Client: The target is a bacterial DUF1285 domain-containing protein.
Target sequence: MPQDNVPARVWNYRLDTEGKLWHEGSVFDDPDILKFFMRKMELLPDGRCFALCQGEECYFEAEDTVYVVQSVQILPDRVVLHFQGDYQEDLDPKTLYVGKDNVLYCQVRGGSFAARFNRKPYLELAQLIEYDAEAKRYFLALRGQRFVISGI
Starting minibinder: MLSDDEIYDRLKDYIENQKELAARRGMTREERLEKQERAMERERRRYDRDYNGSEDSFRAVMERKKRRAERRAA

This is the structural model for those sequences.
Amino acid sequence: MPQDNVPARVWNYRLDTEGKLWHEGSVFDDPDILKFFMRKMELLPDGRCFALCQGEECYFEAEDTVYVVQSVQILPDRVVLHFQGDYQEDLDPKTLYVGKDNVLYCQVRGGSFAARFNRKPYLELAQLIEYDAEAKRYFLALRGQRFVISGI
Amino acid sequence: MLSDDEIYDRLKDYIENQKELAARRGMTREERLEKQERAMERERRRYDRDYNGSEDSFRAVMERKKRRAERRAA
Repeated sequence: MPQDNVPARVWNYRLDTEGKLWHEGSVFDDPDILKFFMRKMELLPDGRCFALCQGEECYFEAEDTVYVVQSVQILPDRVVLHFQGDYQEDLDPKTLYVGKDNVLYCQVRGGSFAARFNRKPYLELAQLIEYDAEAKRYFLALRGQRFVISGI
Repeated sequence: MLSDDEIYDRLKDYIENQKELAARRGMTREERLEKQERAMERERRRYDRDYNGSEDSFRAVMERKKRRAERRAA
């Protein structure tokens, strides 16, 4: 029967600029599902974003980035980034850059993925951002160091 | 913390429930996808505004920091 022989599902998800996960008109808001995907995301050689779950192939197409910073937690010696499903990474301040539409980004997952900062997180992070008038560069101040923010 | 098997079960249940709800509303797959695209476009426009189009925009925040630093250096 054709129904009994339905091929393994290929799941096509979309990530909007807020970082919501969409499938066929519905938002997935289960934080455990979201954290699972954030932990398991792989970038395939052909550029597609992929995760495998029990043999089901999940592909992701983002409006901008798969990783979207939901909030930041500023500590004396580090900044913790909170993503969808409360997946967490420490900010690597050397990876901060501003892209072509003035969007603030960093790199996550060991440099495999870009992450975007939306309004709430960039206002929170801006507490550490200053301008060096002599060097004519913006930098993030952390641990007594200055980390230049590229692209601006 | 849930296992990968528990995550898979939740994912399947969520998807099946959403398909059932959409079917009860009489929405086709195409109608659901169109709704999704409209919602995503609205969010895209809002975030473009956040970066470029308000007093709290990233551009405006960074410009204020630049002017403050330039005044201190003068």

Consultant: All structures and outcomes here are computed, not measured in an experiment.

Client: If I introduce Ser54→Gly into the binder, does binding go down?

Consultant: No, predicted binding holds steady. Position 54 lies in a binder loop, where neither serine nor glycine makes lasting contact with the target, so there is probably little to lose. The starting design remains the current lead.

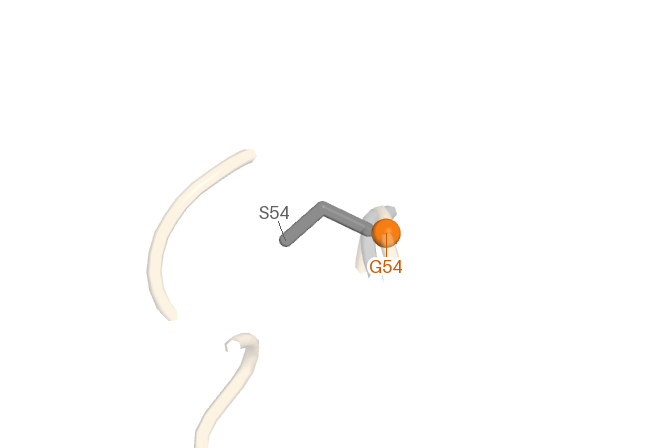
Ser54→Gly, with no target residue near enough to draw; close-ups show old side chains in gray, new ones in orange and target residues in blue. These views use one predicted model apiece and draw its polar contacts as dashes; a bond that most other predictions lack is treated as absent in the text.

Client: Does Glu37→Ile + Arg46→Lys + Ala69→Leu bind more tightly or more loosely than the current lead?

Consultant: More loosely, by prediction. In the binder's second helix, Glu37 forms a salt bridge with target Arg14, which uncharged isoleucine cannot replace. Lys46 keeps the bridge to target Glu18, and Leu69, like alanine, rests on target Tyr131. The lost charge pair is a plausible cause, though the changes are not separated.

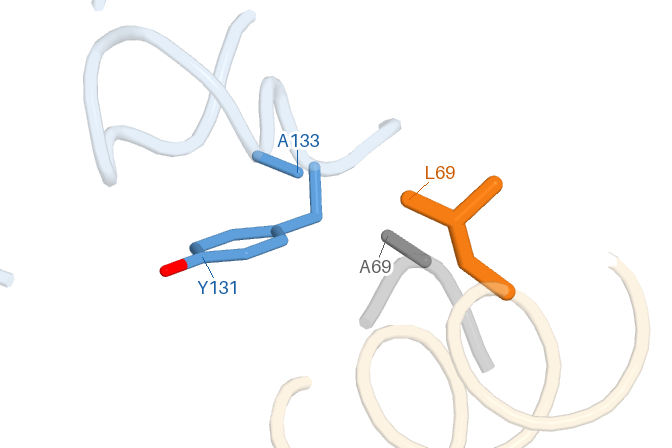
Ala69→Leu beside target Tyr131 and Ala133.

Client: How does Asp5→Glu + Arg32→Lys + Gln36→Val look for binding?

Consultant: Poor; modelled binding deteriorates. The binder's Gln36 hydrogen-bonds to the backbone of target Glu24 and Gly25, whereas valine has no polar side-chain atoms and only packs against target Trp22. Lys32 keeps a salt bridge to Glu24 but loses arginine's backbone bond, and Glu5 loses the hydrogen bond to target Gln54. Any of these losses could contribute.

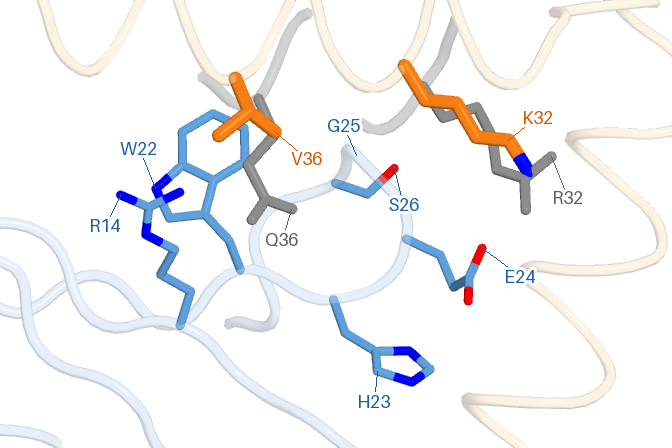
Gln36→Val and Arg32→Lys near target Trp22, Glu24 and Gly25.

Client: Categorise Glu43→Ala + Phe58→Leu + Lys66→Arg: affinity-enhancing, affinity-reducing or affinity-neutral.

Consultant: Affinity-enhancing in the prediction, so this mutant becomes the current lead. The binder's Glu43 sits close to target Glu18, like charge against like; alanine removes that charge and packs against target Asp16 and Glu18. In the third helix, Arg66 adds target Tyr138 to lysine's contact with Tyr131. Leu58 stays on target Tyr122 but makes fewer contacts than phenylalanine. Relieved repulsion and extra packing may both help, but neither is isolated.

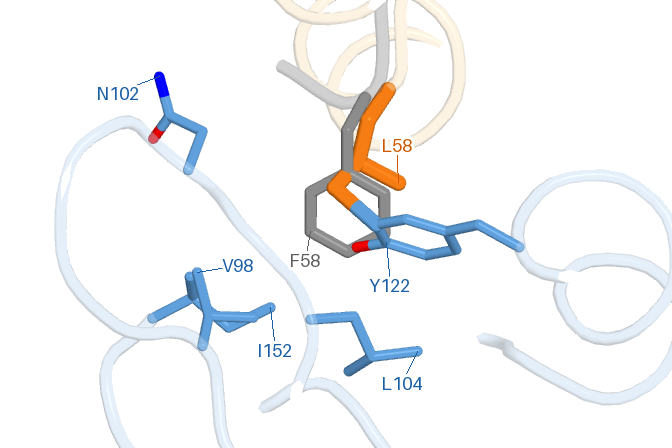
Phe58→Leu among target Val98, Leu104 and Tyr122.

Client: Is the Arg10→Met mutant a poorer binder than the current lead?

Consultant: No, it is predicted to be equivalent, and the lead stays. Arg10, in the binder's first helix, forms salt bridges with target Asp30 and Asp32, while methionine only grazes Asp30. Those bridges seem dispensable, perhaps because water competes well for charged groups.

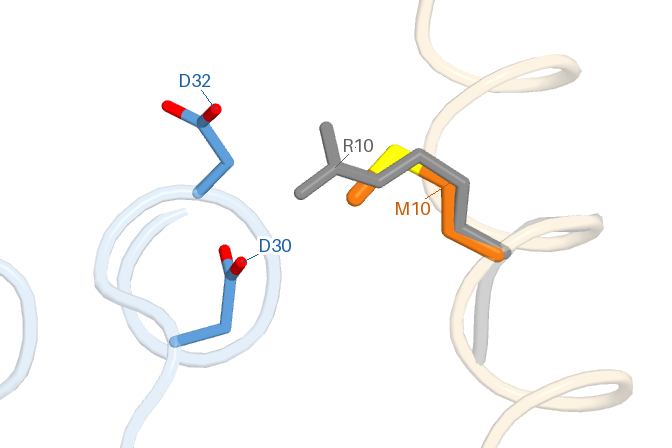
Arg10→Met beside target Asp30 and Asp32.

Client: If I introduce Tyr8→Asp + Asp56→Gln + Ala69→Leu, does binding go down?

Consultant: Yes, predicted binding drops sharply. The binder's Tyr8 packs among target Phe36, Cys53, Gln54 and Cys58 and hydrogen-bonds to Glu56. Aspartate gives up most of that packing and puts a negative charge beside that glutamate. The binder's Gln56 keeps a backbone bond to target Arg119, and Leu69 still meets target Tyr131. Position 8 is therefore the likeliest cause.

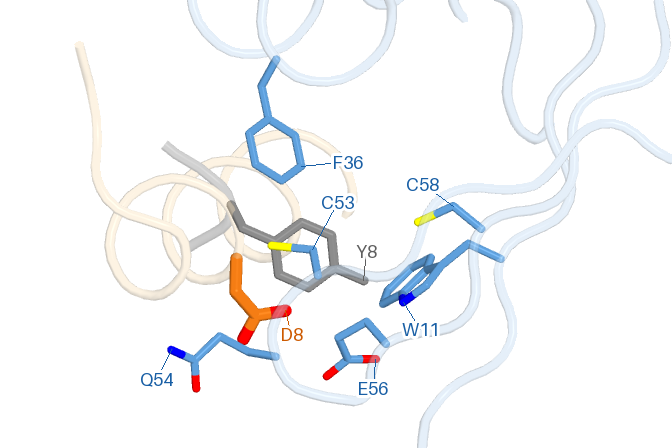
Tyr8→Asp among target Phe36, Cys53, Gln54 and Glu56.

Client: Does Tyr8→Phe alone bind more tightly or more loosely than the current lead?

Consultant: More loosely, according to the prediction. Phenylalanine keeps the ring and still packs on target Cys53, Gln54 and Glu56. Without the hydroxyl, though, it cannot hydrogen-bond to Glu56, and it also loses touch with target Phe36 and Cys58. The hydroxyl may both supply a bond and hold the ring in position.

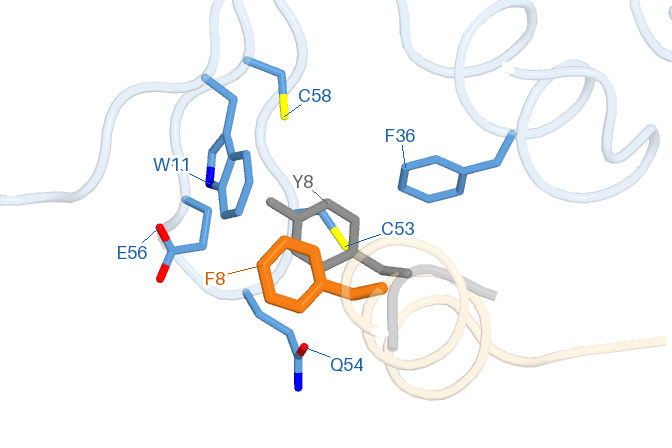
Tyr8→Phe near target Phe36, Cys53 and Glu56.

Client: How does Asp4→Arg + Arg10→Lys + Asp56→Gln look for binding?

Consultant: Unfavorable; computed binding weakens. The binder's Asp4 pairs with target Arg39 and Lys40, and arginine replaces those salt bridges with a like charge near Lys40. Lys10 retains a bridge to target Asp30, while the binder's Gln56 gains packing on target Arg119 and Leu123. Since position 10 tolerates methionine, I suspect the charge reversal, although Gln56 is not cleared.

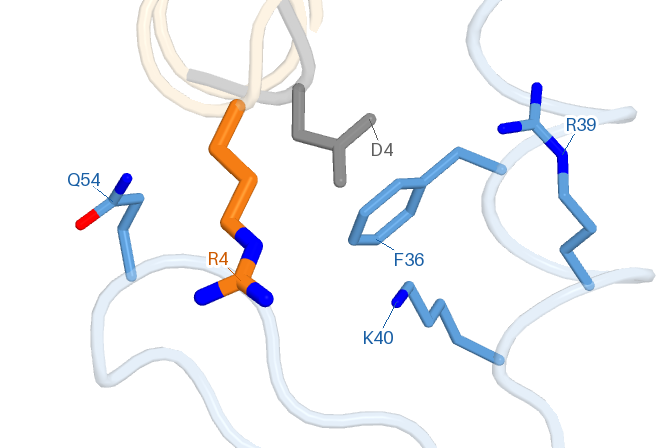
Asp4→Arg near target Phe36, Arg39, Lys40 and Gln54.

Client: Which category fits Lys35→Glu + Arg46→Met + Leu58→Gln: enhancing, reducing or neutral?

Consultant: It is predicted to reduce affinity. Met46 cannot keep arginine's salt bridge to target Glu18. Gln58 still meets target Tyr122 and adds Arg119, but it puts a polar amide where a hydrophobic side chain lay against the ring. Either could be costly. The binder's Lys35 only brushes target Gly25, so glutamate there gives up little direct contact.

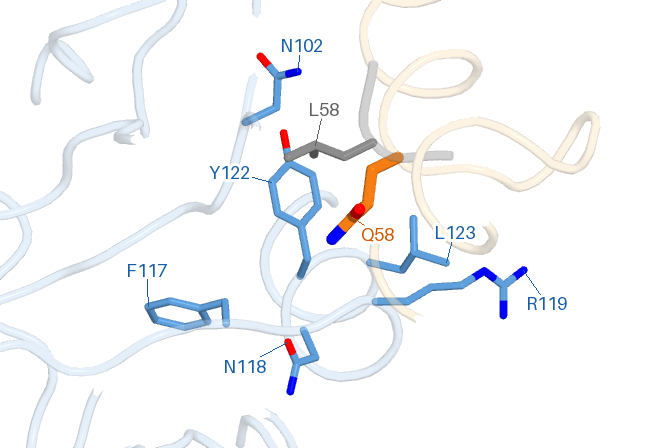
Leu58→Gln near target Arg119, Tyr122 and Leu123.

Client: Is the Tyr8→Arg mutant a poorer binder than the current lead?

Consultant: Yes, the prediction makes it poorer. Arginine might seem a natural partner for target Glu56, but it forms no salt bridge and merely packs against Gln54 and Glu56. The hydrogen bond goes, along with packing on target Phe36, Cys53 and Cys58. Taken with phenylalanine and aspartate, this suggests the site needs ring and hydroxyl together.

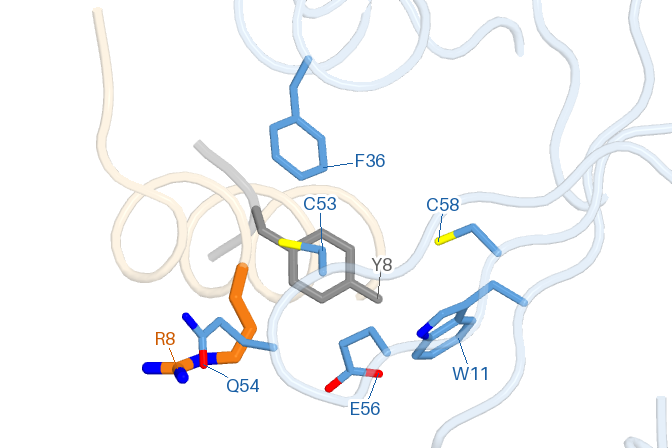
Tyr8→Arg near target Cys53, Gln54 and Glu56.

Client: If I introduce Arg46→Lys by itself, does binding go down?

Consultant: No, modelled binding holds, and the lead is unchanged. The shorter lysine hardly reaches target Glu18 here, so the salt bridge goes, but so does a like-charge approach to target Lys20. Those effects may cancel, or both may be minor. This shifts suspicion in the earlier Lys46 mutant toward its other changes.

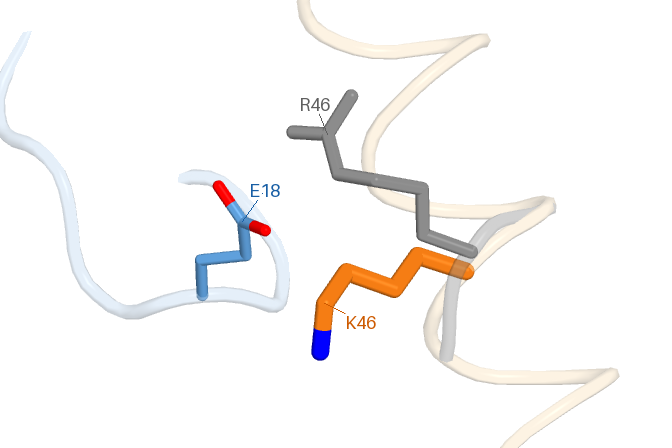
Arg46→Lys beside target Glu18.

Client: Does Leu11→Ala bind more tightly or more loosely than the current lead?

Consultant: More tightly in the prediction, and it becomes the current lead. Leucine, in the binder's first helix, packs on target Ile33 and Phe37. Alanine keeps only Ile33, but the binder's Tyr8 now reaches Phe37. The smaller side chain may let the helix and its tyrosine settle better, so filling a hydrophobic patch with bulk does not always help.

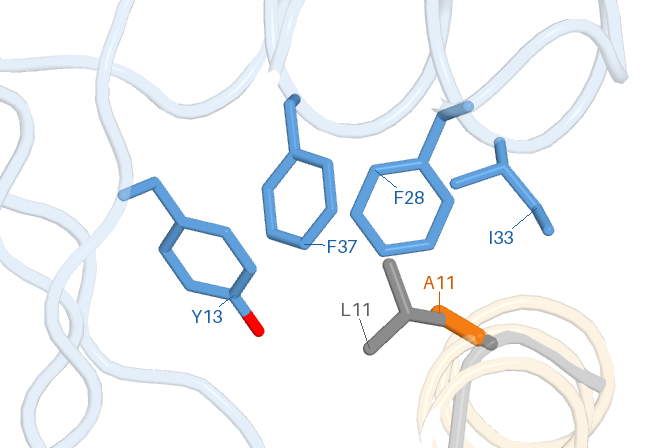
Leu11→Ala near target Phe28, Ile33 and Phe37.

Client: How does Met40→Phe + Ala43→Asn + Arg59→Glu look for binding?

Consultant: Unremarkable, with predicted binding unchanged, so the lead stays. Phe40 keeps methionine's contacts with target Arg14, Asp16 and Glu63 and adds Leu15 and Trp22. Asn43 hydrogen-bonds to target Thr17, as alanine does through the backbone, while Glu59 largely loses arginine's contact with target Asn102. The extra packing brings no net gain, though opposing effects could be hidden.

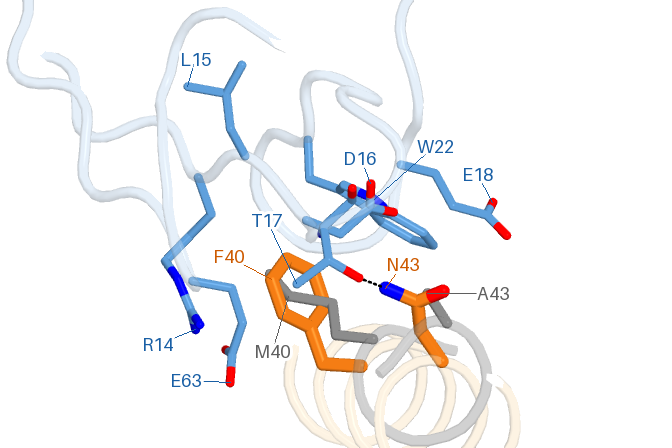
Met40→Phe and Ala43→Asn near target Arg14, Asp16, Thr17 and Trp22.

Client: Categorise Ala39→Glu + Arg59→Ala + Glu70→Asp by its effect on affinity.

Consultant: Affinity-neutral as computed, and not carried forward. Glu39 rests on target Trp22 just as alanine does. The shorter Ala59 and Asp70 draw back from target Asn102 and Tyr131, respectively. Those contacts from the binder's third helix probably contribute little.

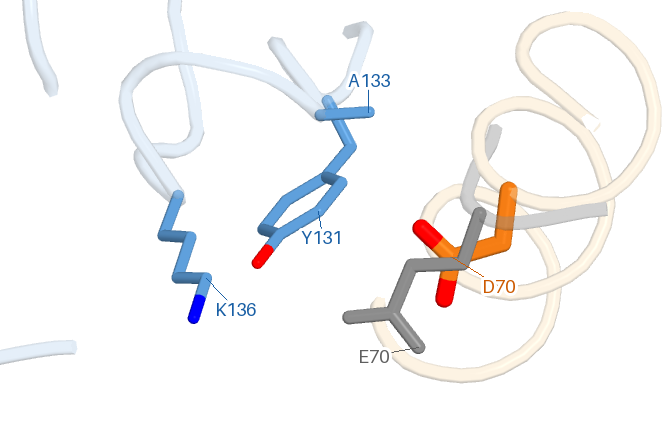
Glu70→Asp near target Tyr131 and Ala133.

Client: Is Arg32→Lys on its own a poorer binder than the current lead?

Consultant: No, it is expected to bind equivalently, leaving the lead in place. Lysine loses both the salt bridge and the backbone hydrogen bond to target Glu24, and only skims Glu24 and Gly25. The binder's Arg29 and Gln36 also engage that target loop, which may make Arg32 redundant.

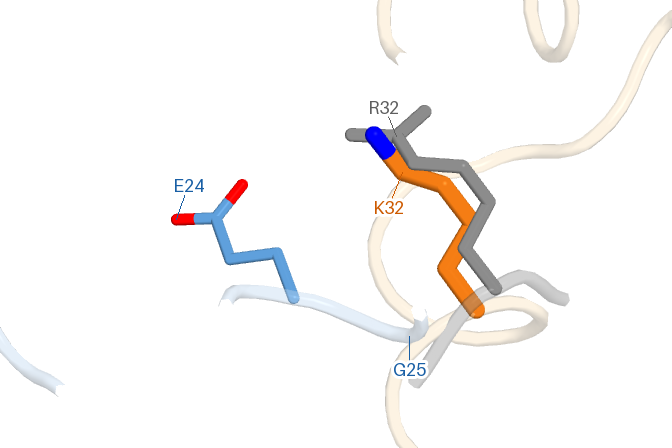
Arg32→Lys beside target Glu24 and Gly25.

Client: If I introduce only Asp5→Glu, does binding go down?

Consultant: No, it stays level in the prediction, and so does the lead. Both residues pack on target Gln54 and share a backbone hydrogen bond with it, so the extra length seems immaterial. With Glu5 and Lys32 each tolerated alone, Gln36→Val is the main suspect in the mutant that combined them, although that one is built on an earlier lead.

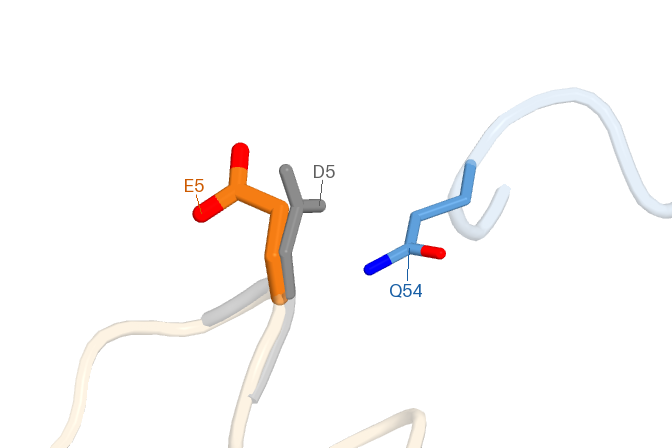
Asp5→Glu beside target Gln54.

Client: Does Lys12→Arg + Gln36→His + Asn52→His bind more tightly or more loosely than the current lead?

Consultant: More loosely, as modelled. His36 packs on target Arg14, Trp22 and Gly25 but, like valine, loses glutamine's backbone bonds to Glu24 and Gly25. Arg12 keeps lysine's contacts with target Trp11, Gln54 and Glu56 while approaching the like charge of target Arg9. His52 trades a hydrogen bond to target Asn102 for packing on Asp101. Position 36 is again implicated, but not isolated.

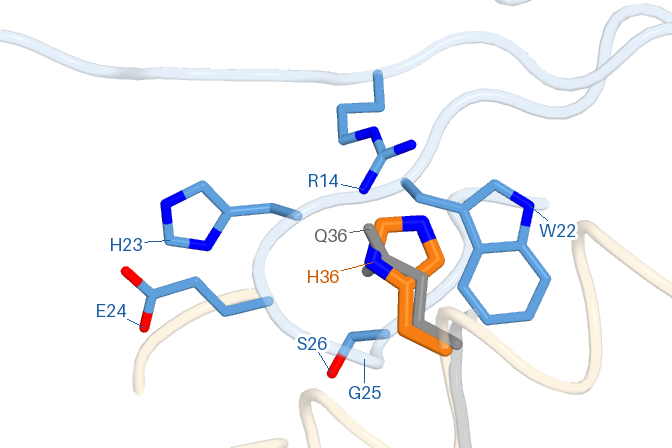
Gln36→His near target Arg14, Trp22, Glu24 and Gly25.

Client: How does Tyr47→Ser + Asn52→Arg + Met62→Leu look for binding?

Consultant: Promising: predicted binding improves, making this the current lead. Ser47 gives up tyrosine's packing on target Thr17, Val103 and Arg116, but keeps a hydrogen bond to Arg116 and adds one to Asn118. Arg52 loses the bond to target Asn102 and finds no stable partner. Leu62 stays on target Ile129 and Tyr138 but leaves Ile152. A small polar residue may suit position 47, yet the contacts do not fully explain the gain.

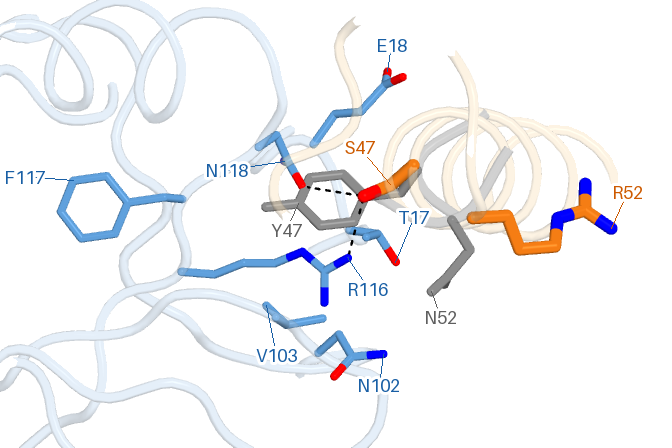
Tyr47→Ser and Asn52→Arg near target Asn102, Arg116 and Asn118.

Client: Which design is best overall?

Consultant: That last mutant, which is predicted to bind far better than the start, with a confidently modelled interface. It carries Leu11→Ala + Glu43→Ala + Tyr47→Ser + Asn52→Arg + Phe58→Leu + Met62→Leu + Lys66→Arg.
Final sequence: MLSDDEIYDRAKDYIENQKELAARRGMTREERLEKQERAMERARRRSDRDYRGSEDSLRAVLERKRRRAERRAA

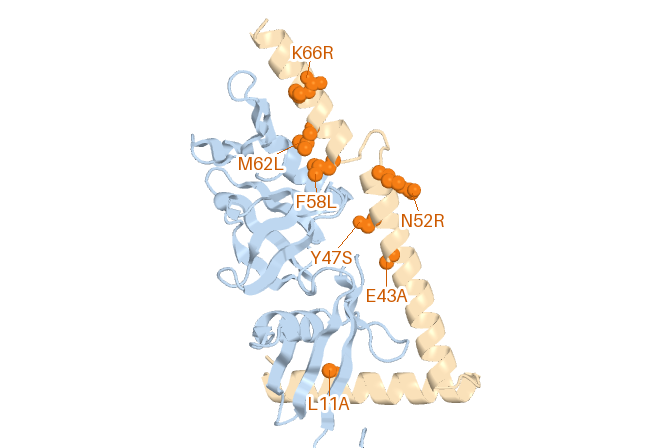
The whole final complex, with the target in pale blue, the binder in pale orange and side chains that differ from the start as orange spheres.

Client: What does this target want from a binder?

Consultant: In the binder's first helix, the predictions most clearly favor tyrosine at 8, bonded to target Glu56, and a small residue at 11. Less directly, they favor an acid at 4, facing target Arg39 and Lys40.

In the second helix, they lean toward Gln36 for the backbone of target Glu24 and Gly25, Glu37 for target Arg14, an uncharged residue at 43 and serine at 47. In the third, they lean toward leucines at 58 and 62 and arginine at 66, against target Tyr122, Ile129, Tyr131 and Tyr138. All of these rest on combined changes. Binder Tyr51 and Lys65 also bond to the target's backbone, but their importance is untested.

Binder positions 5, 10, 32, 46 and 54 tolerate the single changes tried, so a modelled salt bridge is not necessarily important. The predictions argue against replacing Tyr8 or restoring leucine at 11 and, more tentatively, against losing Gln36's hydrogen bonds or placing like charges opposite target Lys40, Glu56 or Glu18.